The target is Replication region DNA-binding N-term, from Acidipropionibacterium acidipropionici.

Target sequence: MTSISPAAQKKLRGAMERLLAGTPQRTDGRLTKTNLAAEAGLSRATMNRATEILKEWNQQVTGRAPRVAGLHEAQEDNHQLRQTIVALRARNADLEKQAQAAATVIAELDAQLQAAREHHTGPTPLRGSSSTRH

Starting binder sequence: SHKEERAEAVRRIFLIIIEQLLALVKEVKEEAEEVTDEEGREELEELLEEAIEKLKRFYKLFIKYMKRLQ

This is the structural model for those sequences.
Amino acid sequence: MTSISPAAQKKLRGAMERLLAGTPQRTDGRLTKTNLAAEAGLSRATMNRATEILKEWNQQVTGRAPRVAGLHEAQEDNHQLRQTIVALRARNADLEKQAQAAATVIAELDAQLQAAREHHTGPTPLRGSSSTRH
Amino acid sequence: SHKEERAEAVRRIFLIIIEQLLALVKEVKEEAEEVTDEEGREELEELLEEAIEKLKRFYKLFIKYMKRLQ
Repeated sequence: MTSISPAAQKKLRGAMERLLAGTPQRTDGRLTKTNLAAEAGLSRATMNRATEILKEWNQQVTGRAPRVAGLHEAQEDNHQLRQTIVALRARNADLEKQAQAAATVIAELDAQLQAAREHHTGPTPLRGSSSTRH
Repeated sequence: SHKEERAEAVRRIFLIIIEQLLALVKEVKEEAEEVTDEEGREELEELLEEAIEKLKRFYKLFIKYMKRLQ
């Protein structure tokens, strides 16, 4: 059963029929969920709530022999996904390096502040500060 | 003052990194919601967990240091 309105369900089923028949009206015809949503004129989030329709879609797409154009598009989509994952992993690794560098600088500044306070021998010490070096 | 300038520089560094981590989490989450490839989705979900944990650790450090700079 779906969790979307009957109007949205009709749009999604019509889009599925057009894509599977190779007669797209709004997309390049690739058999992807992104194209299914775009062909139906729905958001990805709205389409994802239609779980039964997506089950039918997955079954029919998985069972198809690739057309020459469809195989090329599927191979390009997989390549783009891998490139995206590589880029996101690289960005995550770069942020790890930046965070570690920042933590080191901050630890050095904290140690300098603590050392300056320990050398204070005269007037009233700073109130509300009780930090120690890490 | 020199102390105030140093504290502001530290705060800006933290905020820049936090913003970048938040953007990474958002981008990974959005990508994971779009992919149909099971292996790709699993890789993105693992990356999402890593990014969230990194954000949590860095945010705790930020809060700790900001209390010291008050």

The structures and binding effects described here, however plausible, are computed predictions rather than measurements.

## Trial 1: G40H + K54E

Q: What effect does G40H + K54E have on binding?

A: A very unfavourable one: predicted binding suffers greatly, so the starting design remains the template, the best design so far. In binder helix 2, Gly40 grazes target Leu81, Arg82 and Ile85, while Lys54 rests against target Asn92 and Glu96. The variant cannot be placed reliably. Histidine may crowd the first site, or glutamate may repel Glu96.

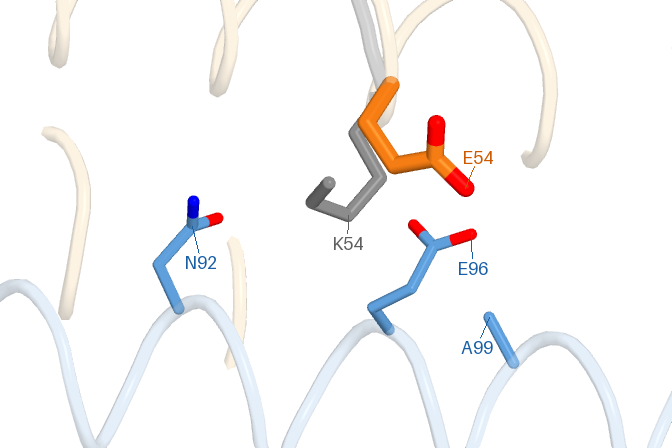
K54E overlaid on the earlier pose near target Asn92, Glu96 and Ala99, with the old side chain gray, the new one orange and target residues blue. In every panel, a dashed line is a polar contact in that particular model; a bond that most other predictions lack is treated as absent in the text.

## Trial 2: L44F

Q: Does L44F favour or disfavour binding?

A: It is predicted to disfavour binding strongly, and the template stays. Leu44, in binder helix 2, sits against target Ile85. With phenylalanine, no dependable binding arrangement emerges, suggesting that a rigid ring fits poorly here despite being hydrophobic.

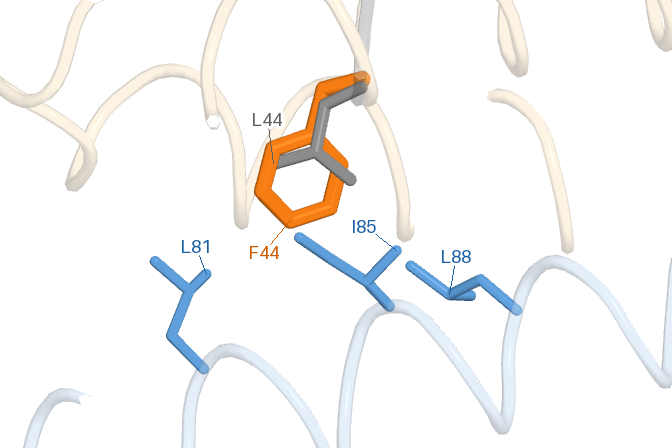
L44F overlaid on the earlier pose, with target Leu81, Ile85 and Leu88.

## Trial 3: E33Y + F58I

Q: If E33Y + F58I is introduced, is binding predicted to drop?

A: Yes, sharply, and the pair is discarded. Glu33 in binder helix 1 only brushes target Asn48, whereas Phe58 in helix 2 covers target Ala99 and Ala102. Such small residues leave room that isoleucine may fail to fill, but the variant's placement is uncertain and either mutation could be responsible.

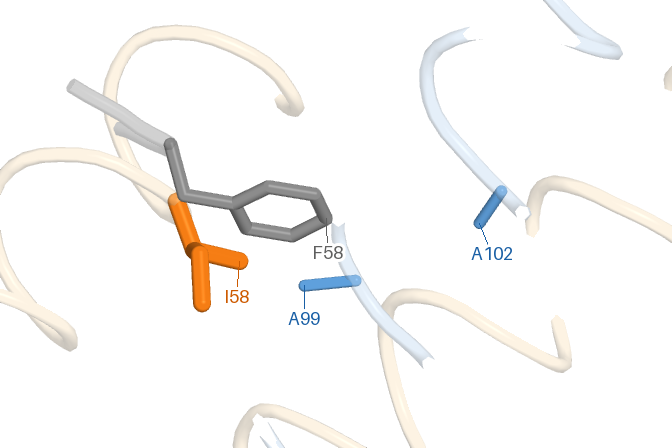
F58I beside target Ala99 and Ala102.

## Trial 4: L21E + A23L

Q: How would L21E + A23L change engagement with the target?

A: It weakens predicted engagement, so the template stands. In binder helix 1, Leu21 meets target Leu95 and Ala23 just reaches target Arg91. Putting a charge beside hydrophobic Leu95 is plausibly costly, although the variant has no reliable modelled position and A23L may contribute.

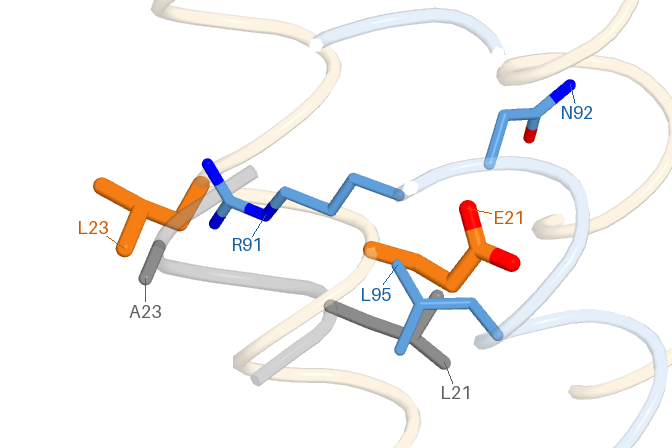
L21E + A23L near target Arg91, Asn92 and Leu95.

## Trial 5: L24V

Q: How would you characterise the effect of L24V?

A: Strongly unfavourable: computed binding falls steeply, and leucine stays. Leu24 in binder helix 1 nestles against target Arg91, Asn92 and Leu95. Valine is shorter and less suited to helices, so it may leave a gap, though no trustworthy pose confirms this.

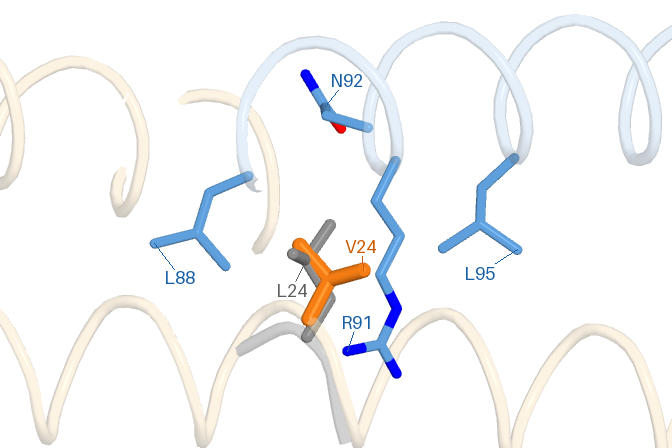
L24V overlaid on the earlier pose, with target Leu88, Arg91, Asn92 and Leu95.

## Trial 6: K3L + L21Y

Q: Is binding favoured or disfavoured by K3L + L21Y?

A: Predicted binding is greatly favoured, and this variant becomes the template. In binder helix 1, Lys3 has no lasting partner, but Leu3 lies against target Gln112 and Leu113. Tyr21 keeps leucine's contact with target Leu95, and binder Phe14 gains target Ala102. A new hydrophobic contact near the tip and a broader side chain at mid-helix could both help.

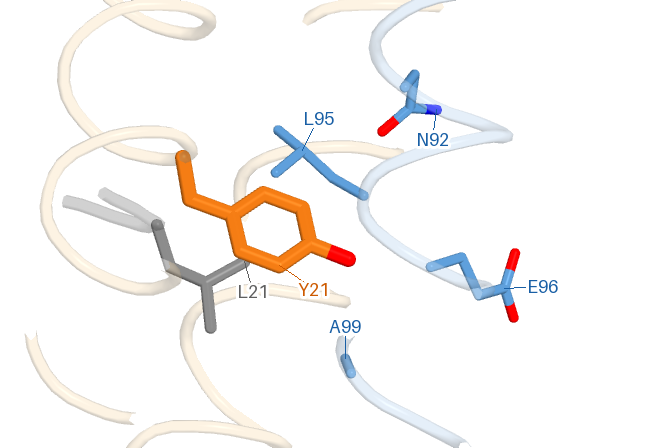
L21Y among target Asn92, Leu95, Glu96 and Ala99.

## Trial 7: Y21L + T36F

Q: Assuming Y21L + T36F is introduced, is binding predicted to drop?

A: Yes, by a wide margin, so the template keeps Tyr21 and Thr36. Binder Leu21 still meets target Leu95, and loop position 36 has no stable contact before or after. Binder Phe14 loses target Ala102. New hydrogen bonds from binder Glu50 and Lys54 to target Asn92, and a salt bridge from binder Arg57 to target Glu96, do not compensate. This suggests that Tyr21 matters, though an exposed Phe36 could carry its own cost.

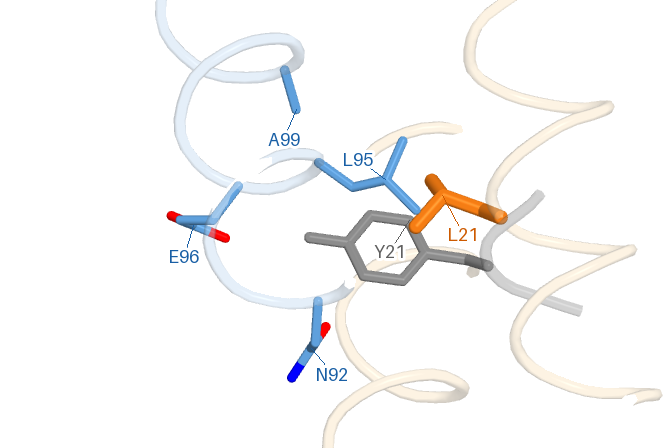
Y21L with target Asn92, Leu95, Glu96 and Ala99.

## Trial 8: L69W

Q: How would L69W change the binder's engagement?

A: It strengthens predicted engagement and joins the template. At the end of binder helix 2, Leu69 touches target Ile106 and Leu113. Tryptophan keeps both, extends to target Leu109 and Asp110, and hydrogen-bonds to Asp110. Its broad ring and NH group appear well matched to a hydrophobic patch with an acidic edge. Binder Glu27 also gains contact with target Leu88.

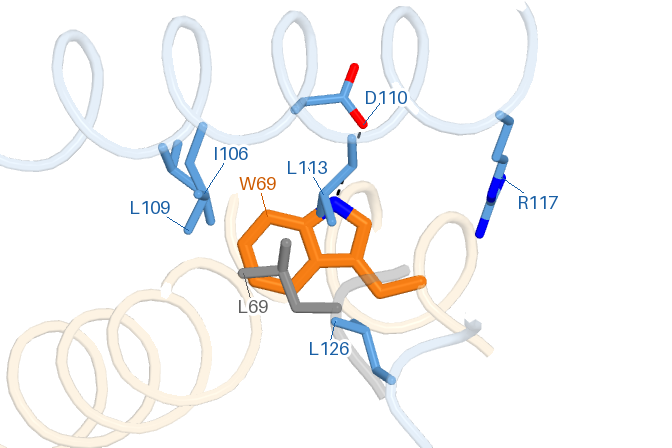
L69W with target residues including Ile106, Leu109, Asp110 and Leu113.

## Trial 9: Y65F

Q: What is the effect of Y65F on binding?

A: Unfavourable: modelled binding suffers, and tyrosine is retained. Tyr65 in binder helix 2 spans target Ile106, Ala107 and Asp110, while phenylalanine keeps only Ile106. Binder Phe14, Glu27 and Trp69 lose target Ala102, Leu88 and Ile106 respectively, although binder Arg6 gains a salt bridge to target Glu108. The hydroxyl may help seat the ring and its neighbours.

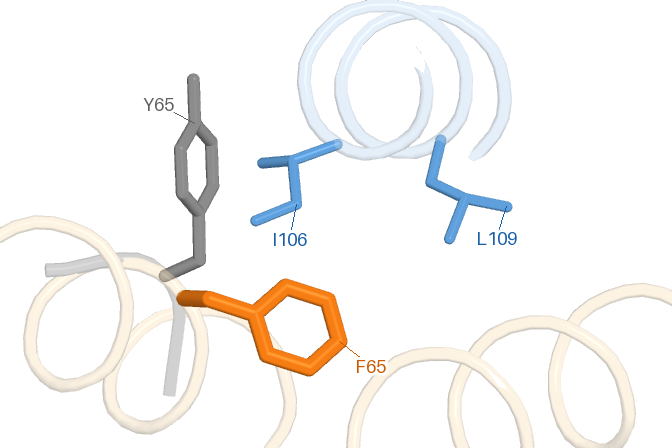
Y65F near target Ile106 and Leu109, with the old binder overlaid on the new pose.

## Trial 10: E4Q

Q: Does E4Q favour or disfavour binding?

A: Neither, according to the prediction, and the template stays. Position 4, early in binder helix 1, makes no persistent target contact with either side chain, so its charge probably matters little.

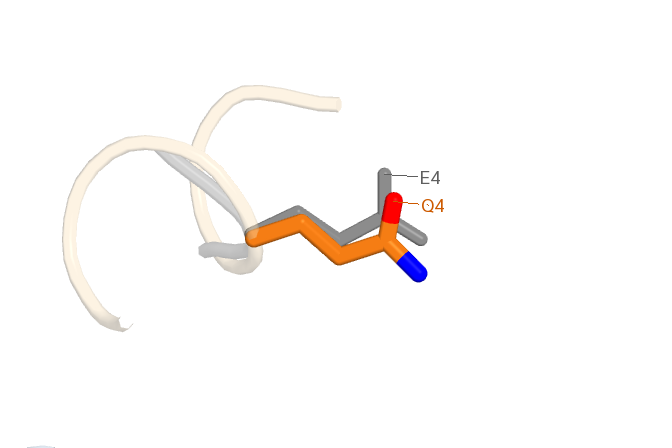
E4Q in overlay, with no target residue close enough to draw.

## Trial 11: F14T + A51T

Q: With F14T + A51T, is binding predicted to drop?

A: No, it is predicted to stay about level, and neither mutation is kept. In binder helix 1, Phe14 covers target Ala102 and Ile106, while threonine only skims Ile106. In helix 2, Thr51 turns alanine's faint contact with target Asn92 into a hydrogen bond. Binder Lys54 also bonds to Asn92 and binder Glu50 pairs with target Arg89, while binder Tyr65 loses target Ala107. Polar gains may offset lost packing.

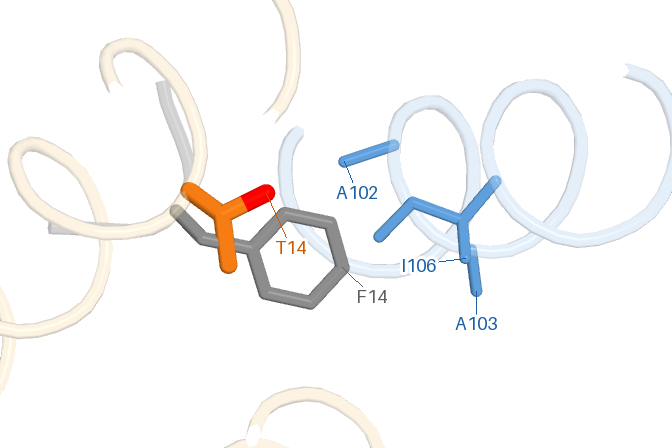
F14T beside target Ala102, Ala103 and Ile106.

## Trial 12: K54Q + W69V

Q: How would K54Q + W69V alter engagement?

A: It weakens computed engagement, and the template holds. Binder Gln54 still touches target Glu96 but trades that salt bridge for a hydrogen bond to target Asn92. Binder Val69 gives up tryptophan's packing and hydrogen bond, scarcely reaching target Leu113. Binder Leu3, Phe14 and Tyr65 also lose contacts, while Tyr21 and Glu34 gain polar ones. The missing ring is a likely cause, but the lost charge may share the blame.

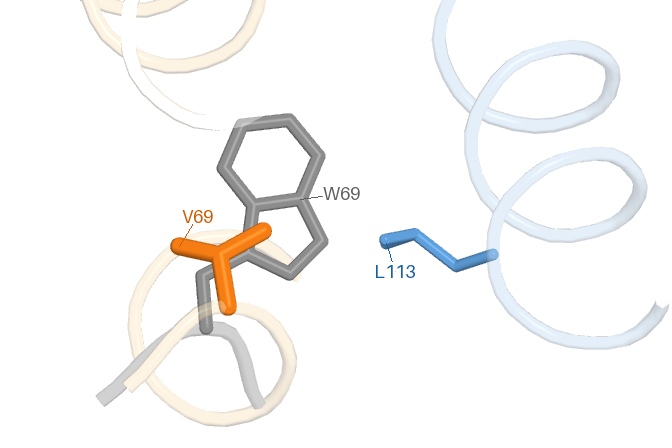
W69V in overlay near target Leu113.

## Trial 13: R68L

Q: How would you describe the effect of R68L?

A: Very unfavourable: predicted binding suffers heavily, so arginine stays. Arg68, late in binder helix 2, forms a salt bridge with target Asp110. Leucine leans on Asp110 and gains a backbone hydrogen bond to target Arg117, but it cannot balance the aspartate's charge, which probably explains the loss.

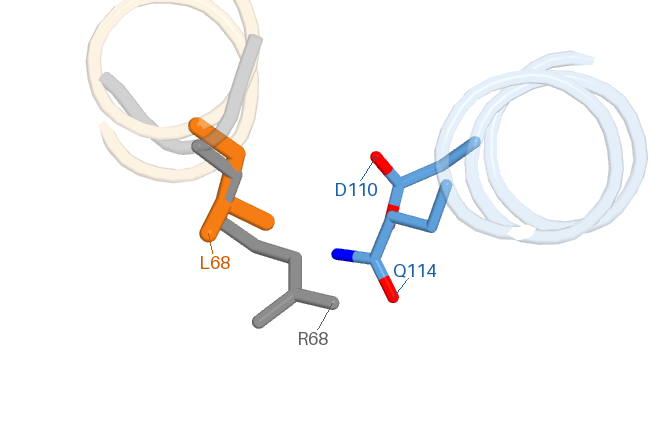
R68L in overlay near target Asp110 and Gln114.

## Trial 14: E46D

Q: Is binding favoured or disfavoured by E46D?

A: Neither: expected binding is about the same, and the template is unchanged. Glu46 in binder helix 2 has no regular partner, and the shorter aspartate, with the same charge, only grazes target Arg89. Binder Glu42 and Glu45 pick up contacts with target Arg44, without evident benefit.

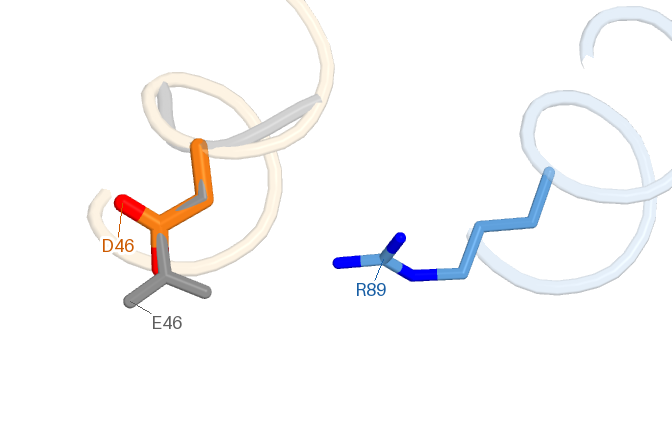
E46D in overlay near target Arg89.

## Trial 15: A51T + Q70N

Q: If A51T + Q70N is introduced, is binding predicted to fall?

A: No, it is predicted to hold roughly steady, and the pair is set aside. Binder Thr51 and Lys54 again hydrogen-bond to target Asn92, while the binder's last residue stays unengaged as glutamine or asparagine. Such bonds may gain little because they replace bonds to water.

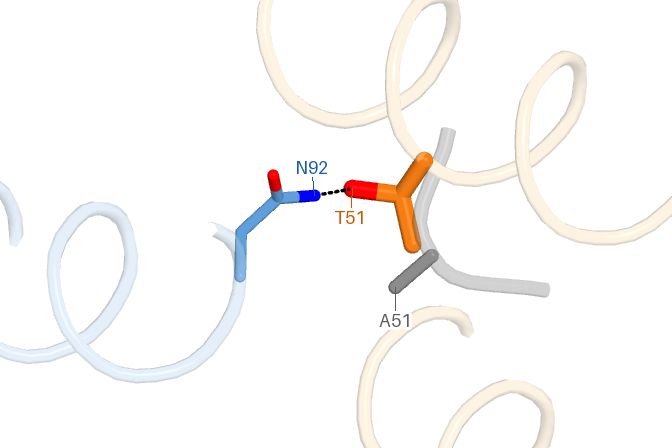
A51T beside target Asn92.

## Trial 16: R6Y

Q: How would R6Y change engagement with the target?

A: It leaves predicted engagement essentially unchanged and is not adopted. Arg6 in binder helix 1 lies along target Leu109 and hydrogen-bonds to target Gln112. Tyrosine keeps the packing but loses the bond, while binder Leu3 gains Leu109, possibly an even trade.

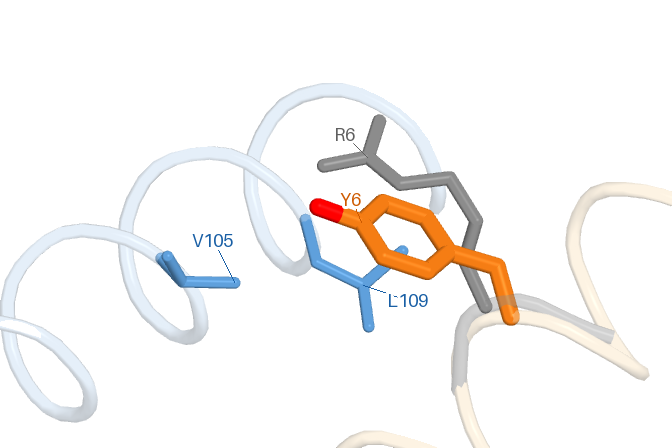
R6Y in overlay near target Val105 and Leu109.

## Trial 17: E4H

Q: What effect does E4H have on binding?

A: A neutral one: modelled binding is nearly unaltered, and the template stays. Like glutamate and glutamine, histidine at binder position 4 finds no lasting partner. Binder Arg68 adds packing against target Asp110, to no apparent advantage.

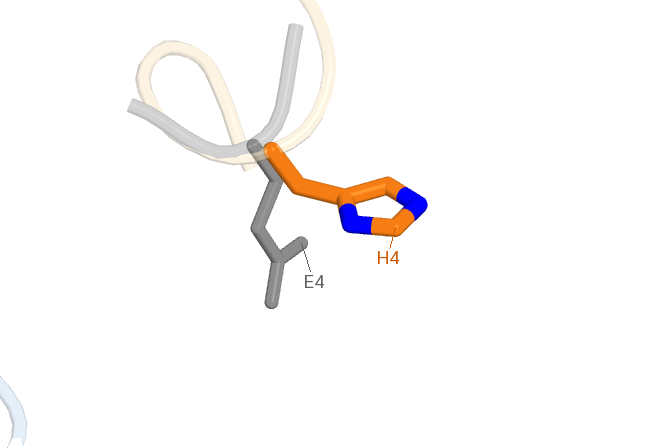
E4H in overlay, with no target residue near enough to show.

## Trial 18: L47V

Q: Does L47V favour or disfavour binding?

A: It is predicted to do neither, so leucine remains. Leu47 in binder helix 2 contacts target Leu88, Arg89 and Asn92, whereas the shorter valine reaches only Arg89. A new salt bridge from binder Glu46 to target Arg89 may make up the difference.

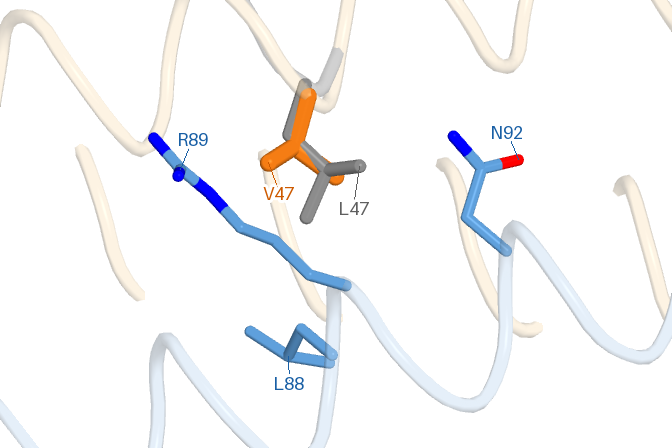
L47V in overlay near target Leu88, Arg89 and Asn92.

## What the target wants

The best design carries K3L + L21Y + L69W and is predicted to bind far better than the start.

Final sequence: SHLEERAEAVRRIFLIIIEQYLALVKEVKEEAEEVTDEEGREELEELLEEAIEKLKRFYKLFIKYMKRWQ

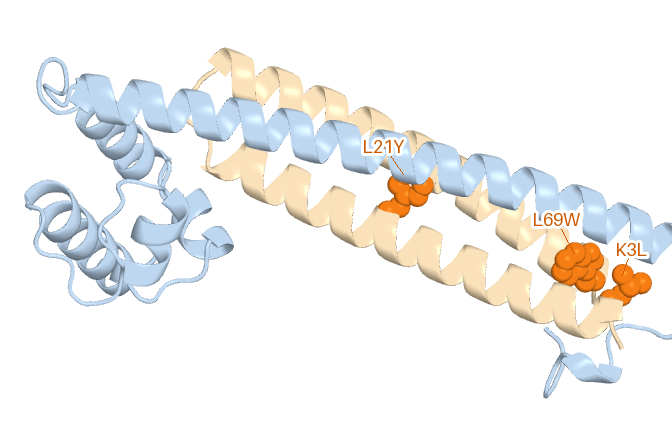
The final complex, with the target pale blue, the binder pale orange and side chains that differ from the start as orange spheres.

The predictions favour two binder helices laying hydrophobic side chains along the target helix from Leu81 to Leu113. On the binder, they favour leucine at 24 and 44, tyrosine at 65 and tryptophan at 69, with Arg68 supplying a positive charge for target Asp110. Binder Leu3, Tyr21, Lys54 and Phe58 also appear preferred, though that evidence comes from paired mutations.

The changes to avoid, as modelled, are shortening binder Leu24, putting a ring at 44, removing the Tyr65 hydroxyl and neutralising Arg68. Acidic residues at 21 or 54 and a small side chain at 69 are also suspect. Binder positions 4, 6, 14, 46, 47, 51 and 70 tolerate the mutations tried, and extra hydrogen bonds to target Asn92 bring no clear predicted gain.